# Mutating a minibinder against a cupin domain protein

A histidine at the end of a strand, just ahead of a short proline-threonine loop, is the landmark of this site. The target is a cupin domain-containing protein from Puniceicoccales, and the binder is a 63-residue minibinder with three helices. All structures and binding changes here come from a computational model that judges predicted interfaces, and none is measured.

Target sequence: MDAPSLIHLLKLESLPDEGGFFRRVHTHPQTVPGTDRPLSTCIYYLVTGDGFSAMHRVDAEETFHFHAGDPVEMLQLHPTGLGEKIRLGSDPTAGELPFAAVTAGTWQGCRLAPGGSAGYALFTTTVSPGFVWKGFELGSRAVLASEWPEWTEDITALTRH

Starting binder: QRFLARLSDADRAEFLRRAADYRETRGQDADDEDFFRRLMRRFGMRRSEFRDLFRDAARLLAQ

In silico complex, binder last:
Amino acid sequence: MDAPSLIHLLKLESLPDEGGFFRRVHTHPQTVPGTDRPLSTCIYYLVTGDGFSAMHRVDAEETFHFHAGDPVEMLQLHPTGLGEKIRLGSDPTAGELPFAAVTAGTWQGCRLAPGGSAGYALFTTTVSPGFVWKGFELGSRAVLASEWPEWTEDITALTRH
Amino acid sequence: QRFLARLSDADRAEFLRRAADYRETRGQDADDEDFFRRLMRRFGMRRSEFRDLFRDAARLLAQ
Repeated sequence: MDAPSLIHLLKLESLPDEGGFFRRVHTHPQTVPGTDRPLSTCIYYLVTGDGFSAMHRVDAEETFHFHAGDPVEMLQLHPTGLGEKIRLGSDPTAGELPFAAVTAGTWQGCRLAPGGSAGYALFTTTVSPGFVWKGFELGSRAVLASEWPEWTEDITALTRH
Repeated sequence: QRFLARLSDADRAEFLRRAADYRETRGQDADDEDFFRRLMRRFGMRRSEFRDLFRDAARLLAQ
């Protein structure tokens, strides 16, 4: 199993701005009271070795569930000024977690950890309340590095400009 | 240091509990972040100041 095969089989499309490949596969049938926003949305999300998920934030919580492939290094930059690196993958004995939550307003990005043999990582991600483009913001390298200066190297690796 | 001294005993105890939980969950609990954001607003803390406060708390939690 390789990345091109997964993109074909799962009918994934390129994700603009952020990067990677995705397809929305579930929209909760109920909405947040008083709005048209679904209670949740879920996508397949694929990161490949020749790309990365660029640093971005959304106005809702996103949960990542690892399913297959190489481990991923995720950077989270929290509104408080704190930051964390989380390794997502299938082997807890290697410090890999199968799940990560990204709280609303937290900047996050990720890429494959080096040394893997699959060349991809497949997730499902859920956004609650459901994803809307109005709540999405792509991160600026200069802005993020100024506000989280100790993470500058990681930010540079996970931003497009 | 400066902001820790300004906290009441109750607020300091709650902050330390939240800081310990944040470290254990690696920032995955939104309630901790909400508490920290409210604290930052109450005292007008910038991110750099909060990082210093959190580092002081981490030192105390390590003994």

The site runs from that histidine, His78, through Pro79 and Thr80 into the strand from Gly81 to Ile86. Ala101, Thr103, Glu147 and Trp148 lie around it. Every residue numbered above 63 here is the target's, and the others are the binder's. Each round mutates the best design so far and is compared with it.

## Round 1: phenylalanine 54 to histidine

With histidine replacing phenylalanine 54, the design ranks far lower. Phe54, on helix 3, rests against the target's Leu82. Histidine is smaller and more polar, so it is probably a poor partner for leucine, though the model cannot place the variant reliably enough to check. Phe54 stays.

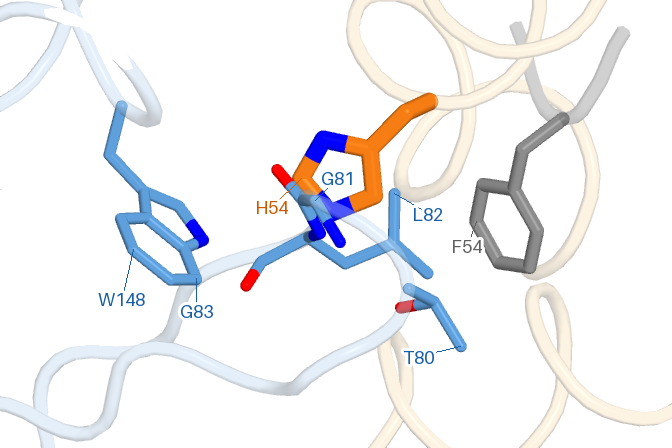
Phenylalanine 54 to histidine, overlaid on the earlier pose near Leu82, with the old side chain gray, the new one orange and target residues blue. In every panel, a dashed line is a polar contact in that particular model; some don't hold up in repeat predictions, and the text doesn't count them.

## Round 2: tyrosine 22 to isoleucine, arginine 37 to isoleucine

Changing both tyrosine 22 and arginine 37 to isoleucine gives a much weaker predicted binder. Tyr22, on helix 1, hydrogen-bonds to His78 and lies against it and Leu82. Arg37, on helix 2, covers Pro79 and Thr80. Isoleucine has neither their reach nor their polar groups. No dependable complex emerges, either mutation could be responsible, and both are dropped.

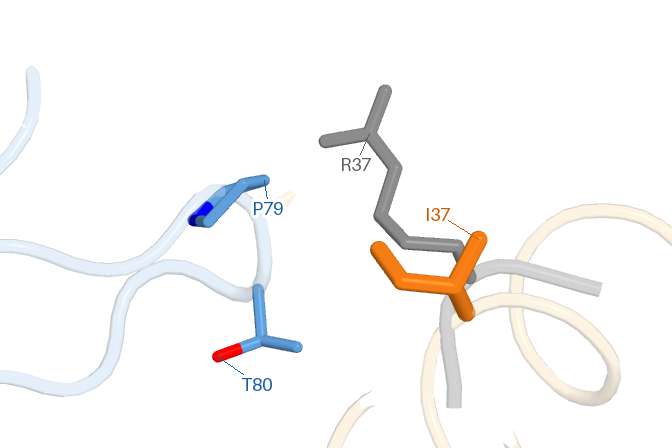
Arginine 37 to isoleucine, beside Pro79 and Thr80.

## Round 3: arginine 26 to methionine, phenylalanine 36 to tyrosine

Arginine 26 becomes methionine and phenylalanine 36 becomes tyrosine, and by the model the design is far less likely to bind. Arg26, in the loop after helix 1, forms a salt bridge with Glu84 and a hydrogen bond to the Lys85 backbone. Methionine's side chain can do neither. Phe36, on helix 2, only grazes Thr80. The lost polar bonds are a plausible cause, but the variant's placement is uncertain and the mutations are not separated. Neither is kept.

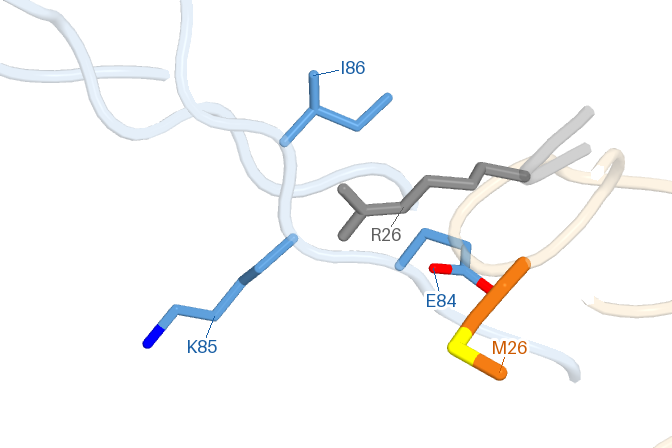
Arginine 26 to methionine, overlaid on the earlier pose by Glu84, Lys85 and Ile86.

## Round 4: glutamate 33 to aspartate

Shortening glutamate 33 to aspartate ranks the design far lower. Glu33, on helix 2, leans on His78. Aspartate keeps the charge but has one less methylene, which may leave too little nonpolar surface against the ring. The model finds no convincing arrangement, and the mutation is discarded.

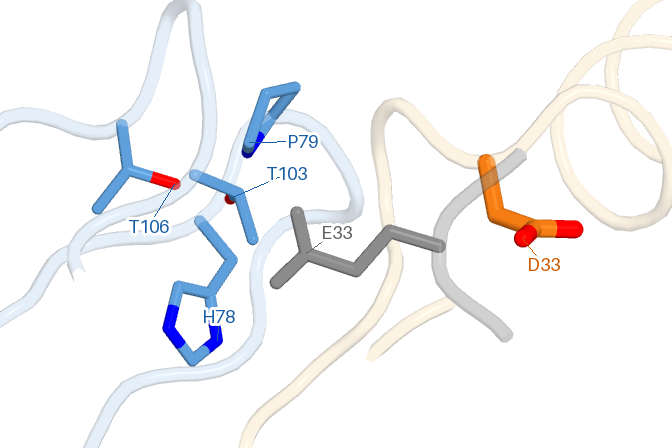
Glutamate 33 to aspartate, overlaid on the earlier pose near His78, Pro79 and Thr103.

## Round 5: arginine 47 to lysine

Swapping arginine 47 for lysine yields what is expected to be a stronger binder. On helix 3, Arg47 lies along Thr80, Gly81 and Trp148, pairs its charge with Glu147 and hydrogen-bonds to the Pro79 backbone. Lys47 keeps the packing and the salt bridge but gives up the backbone bond. The contacts therefore don't explain the gain, although a slimmer tip may fit more easily. This becomes the best design so far.

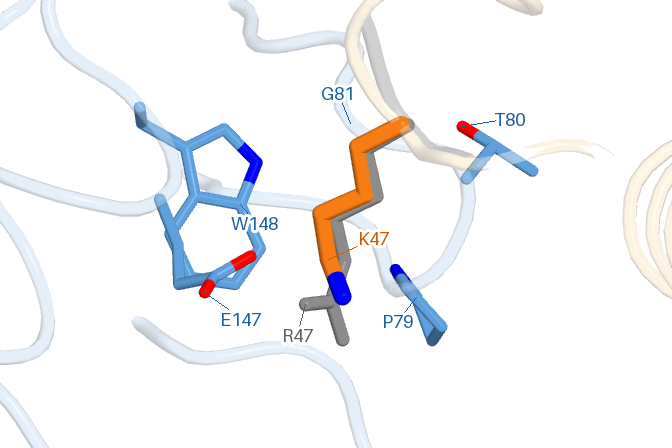
Arginine 47 to lysine, among Pro79, Thr80, Gly81, Glu147 and Trp148.

## Round 6: phenylalanine 54 to tyrosine

Turning phenylalanine 54 into tyrosine makes binding much less likely, by the model. The mutation only adds a hydroxyl to the ring that meets Leu82, yet the binder no longer docks with any certainty. The original contact offers no clear reason for so large a drop. Phe54 is retained.

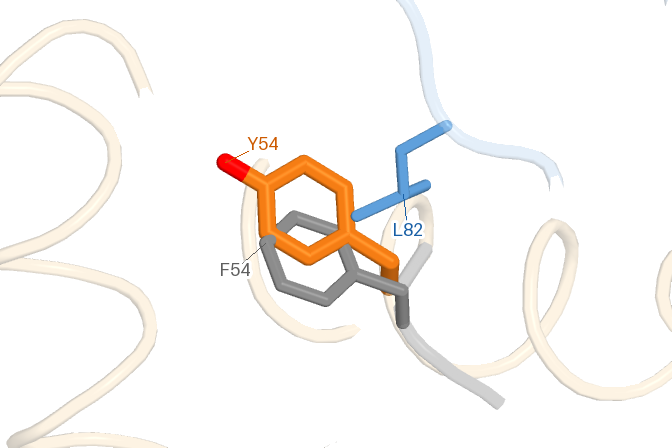
Phenylalanine 54 to tyrosine, next to Leu82.

## Round 7: leucine 60 to valine

Leucine 60 to valine leaves the rank about level. The position is near the end of helix 3, and neither side chain makes lasting contact with the target, which fits the flat result. The mutation is not carried forward.

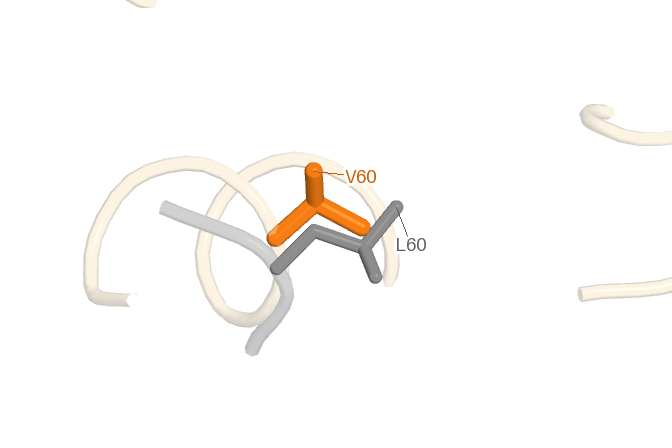
Leucine 60 to valine, with no target residue close enough to draw.

## Round 8: glutamine 28 to valine, lysine 47 to glutamine

Replacing glutamine 28 with valine and lysine 47 with glutamine sends the design far down the ranking. In the binder's loop, Gln28 sits against Ile86, Ala100 and Ala101 and hydrogen-bonds to the Ala101 backbone. Valine's side chain cannot make such a bond, and a neutral Gln47 cannot form the salt bridge with Glu147. Either loss could explain why the model fails to settle on a complex. Both mutations are set aside.

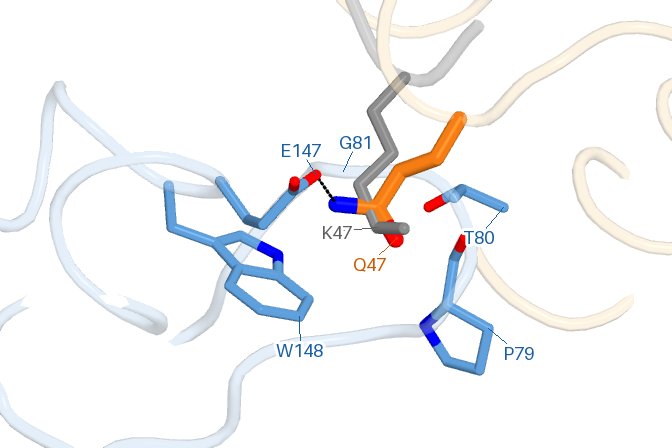
Lysine 47 to glutamine, near Thr80, Gly81, Glu147 and Trp148.

## Round 9: tyrosine 22 to threonine, glutamine 28 to tryptophan

With tyrosine 22 changed to threonine and glutamine 28 to tryptophan, the design is expected to bind far more weakly. Threonine is probably too short to span His78 and Leu82 as Tyr22 does, while tryptophan may crowd the space Gln28 fills beside Ile86 and Ala101. There is no trustworthy structure to tell these effects apart, and neither mutation survives.

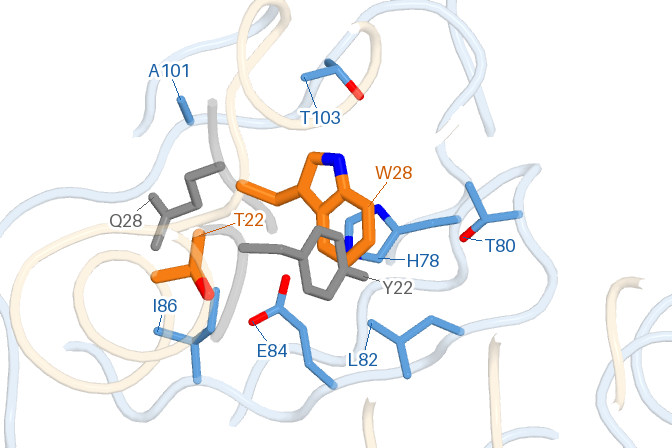
Tyrosine 22 to threonine and glutamine 28 to tryptophan, with His78, Leu82, Ile86 and Ala101.

## Round 10: phenylalanine 3 to tyrosine, glutamate 33 to isoleucine

Phenylalanine 3 to tyrosine, together with glutamate 33 to isoleucine, ranks higher. Position 3, near the binder's N-terminus, has no persistent target contact before or after. Where Glu33 meets only His78, Ile33 touches both His78 and Pro79. Nearby, the Gly27 backbone gains a hydrogen bond to His78, and Ala30 settles against Thr103.

A branched hydrocarbon suits the faces of histidine and proline rings, and a preference for nonpolar surface would also fit the aspartate result. Ile33 is thus the likelier contributor, but it is not tested alone. Both mutations join the best design so far.

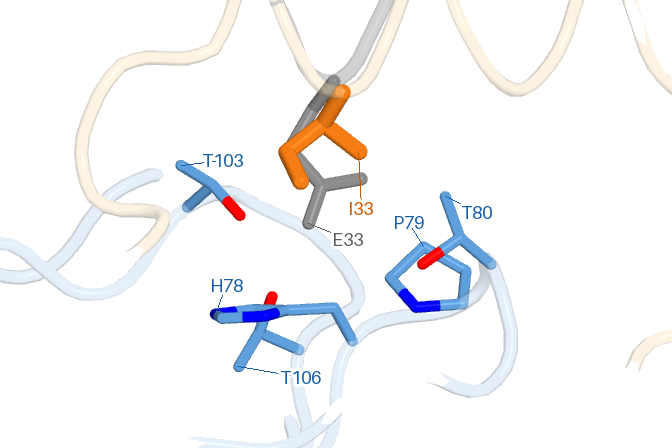
Glutamate 33 to isoleucine, with His78, Pro79 and Thr103.

## Round 11: tyrosine 22 to phenylalanine, glutamine 28 to arginine

Mutating tyrosine 22 to phenylalanine and glutamine 28 to arginine gives a weaker predicted binder. Phe22 preserves the ring's contacts with His78, Leu82 and Glu84, but without a hydroxyl it loses the hydrogen bond to His78. Arg28 leaves Ile86, Ala100 and Ala101, backbone bond included, and touches Leu97 instead.

The effects spread. Arg26 loses its hold on Glu84 and Lys85, while Phe36 reaches Leu82 and Arg37 bonds to the Ala104 backbone. These new contacts apparently do not make up for the loosened loop, and the pair is rejected.

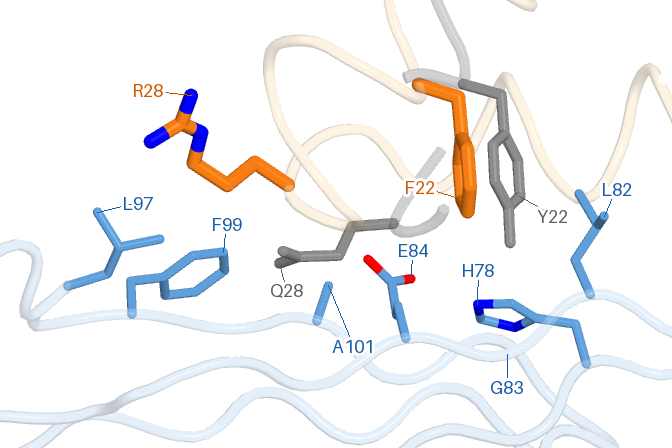
Tyrosine 22 to phenylalanine and glutamine 28 to arginine, with His78, Leu82, Glu84, Leu97 and Ala101.

## Round 12: phenylalanine 54 to tyrosine

Phenylalanine 54 to tyrosine, now in the design carrying Tyr3 and Ile33, ranks about the same as the best design so far. Tyr54 rests on Leu82 just as Phe54 does. The contrast with round 6 suggests that the hydroxyl's cost depends on the rest of the binder, perhaps because a better-seated interface tolerates more. With nothing gained, Phe54 stays.

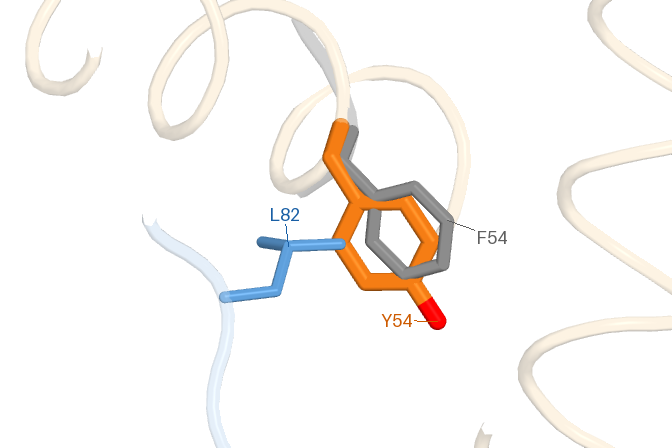
Phenylalanine 54 to tyrosine, beside Leu82.

## Round 13: arginine 26 to glutamine

Glutamine in place of arginine 26 makes the design more likely to bind, by the model. Gln26 trades the salt bridge to Glu84 for a hydrogen bond, while keeping the packing against Glu84 and Ile86 and the bond to the Lys85 backbone. Positive charge is evidently dispensable here. A shorter amide may hold this strand with less flexibility to lose, and the need for a polar tip would fit the methionine variant too. Gln26 is carried forward.

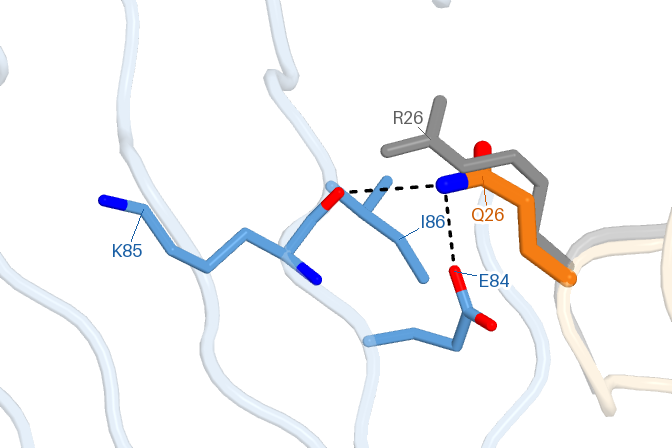
Arginine 26 to glutamine, against Glu84, Lys85 and Ile86.

## Round 14: aspartate 29 to asparagine, phenylalanine 54 to tyrosine

Combining aspartate 29 to asparagine with phenylalanine 54 to tyrosine leaves predicted binding essentially unchanged. Loop position 29 only brushes Thr103, with or without its charge, and Tyr54 again keeps the contact with Leu82. Neither mutation adds a new interaction, and neither is adopted.

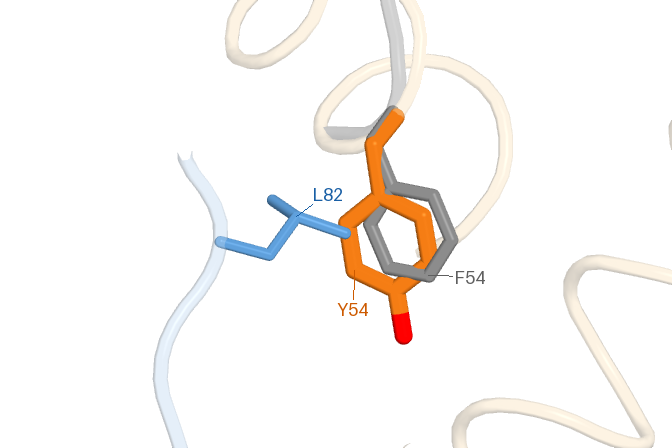
Phenylalanine 54 to tyrosine, shown with Leu82.

## Round 15: methionine 40 to phenylalanine

Exchanging methionine 40 for phenylalanine is expected to weaken binding sharply. Met40, on helix 2, lies against Thr80. Methionine can bend around a small residue, whereas a rigid ring may crowd the target's loop or the binder's own core. That remains a guess, since the variant has no well-defined binding mode. Met40 is kept.

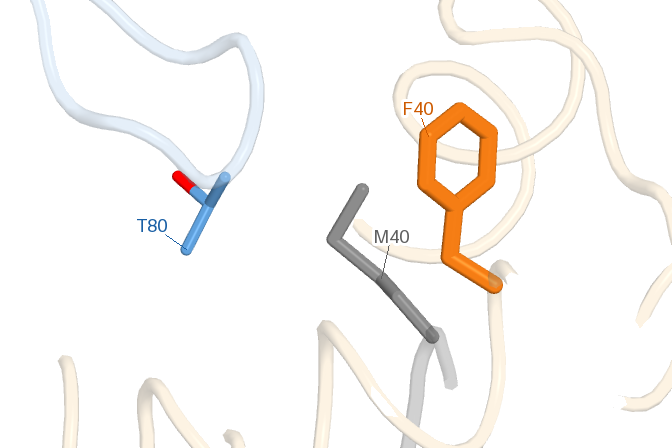
Methionine 40 to phenylalanine, next to Thr80.

## Round 16: glutamate 14 to alanine, phenylalanine 50 to histidine

The design ranks far lower when glutamate 14 becomes alanine and phenylalanine 50 becomes histidine. Glu14, on helix 1, makes no regular contact with the target, whereas Phe50, on helix 3, covers Thr80 and Leu82. The model cannot seat the variant securely. A polar ring near Leu82 is the likelier cause, echoing round 1, but an effect of Ala14 on the fold is not excluded. Both are dropped.

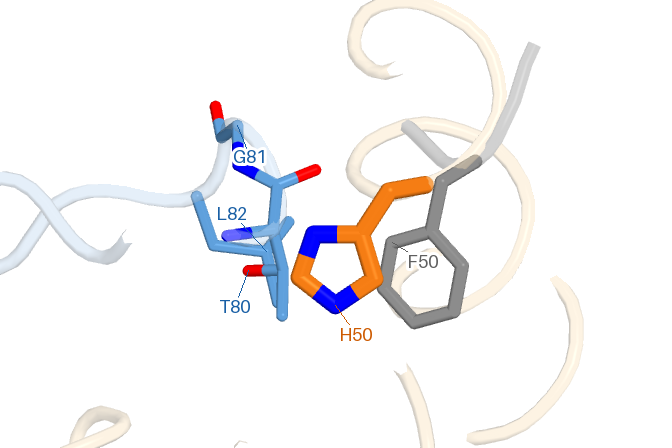
Phenylalanine 50 to histidine, overlaid on the earlier pose by Thr80, Gly81 and Leu82.

## What this target wants from a binder

The best design overall is the one from round 13, which carries Tyr3, Gln26, Ile33 and Lys47. It ranks far above the start, and the model is confident in its interface.

Final binder: QRYLARLSDADRAEFLRRAADYRETQGQDADDIDFFRRLMRRFGMRKSEFRDLFRDAARLLAQ

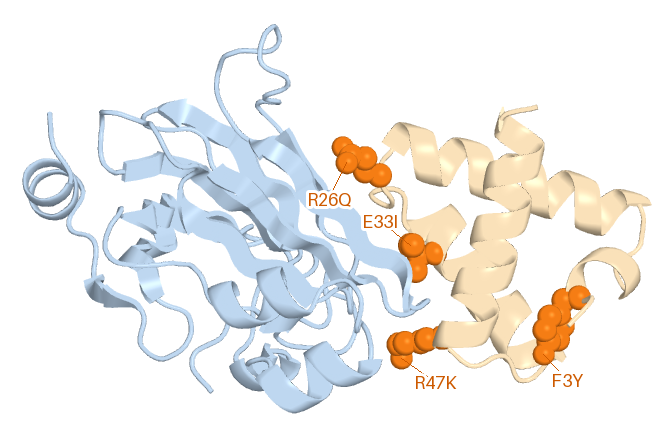
The final complex, with the target pale blue, the binder pale orange and the side chains that differ from the start as orange spheres.

The predictions favor a largely nonpolar cover over the target's stretch from His78 to Leu82. Ile33 meets His78 and Pro79, Arg37 lies on Pro79, Phe36 and flexible Met40 meet Thr80, and Phe50 and Phe54 shield Leu82. Tyr22 supplies both a ring and a hydrogen bond to His78, although it is only ever mutated alongside another position.

Around that cover, the model favors well-placed polar groups. Gln26 bonds to Glu84 and the Lys85 backbone, the Gly27 backbone to His78, and Gln28 to the Ala101 backbone. On the other side, Lys47 pairs with Glu147 while lying against Trp148, and Arg51, never mutated here, bonds to the backbones of Gly81 and Glu147.

The predictions argue against aspartate at 33, phenylalanine at 40 and histidine at 54. With less certainty, because the mutations come in pairs, they also disfavor histidine at 50, methionine at 26, losing the charge at 47 and replacing Tyr22 or Gln28. Tyrosine at 54 is neutral at best, and the conservative changes at peripheral positions 29 and 60 bring no predicted gain.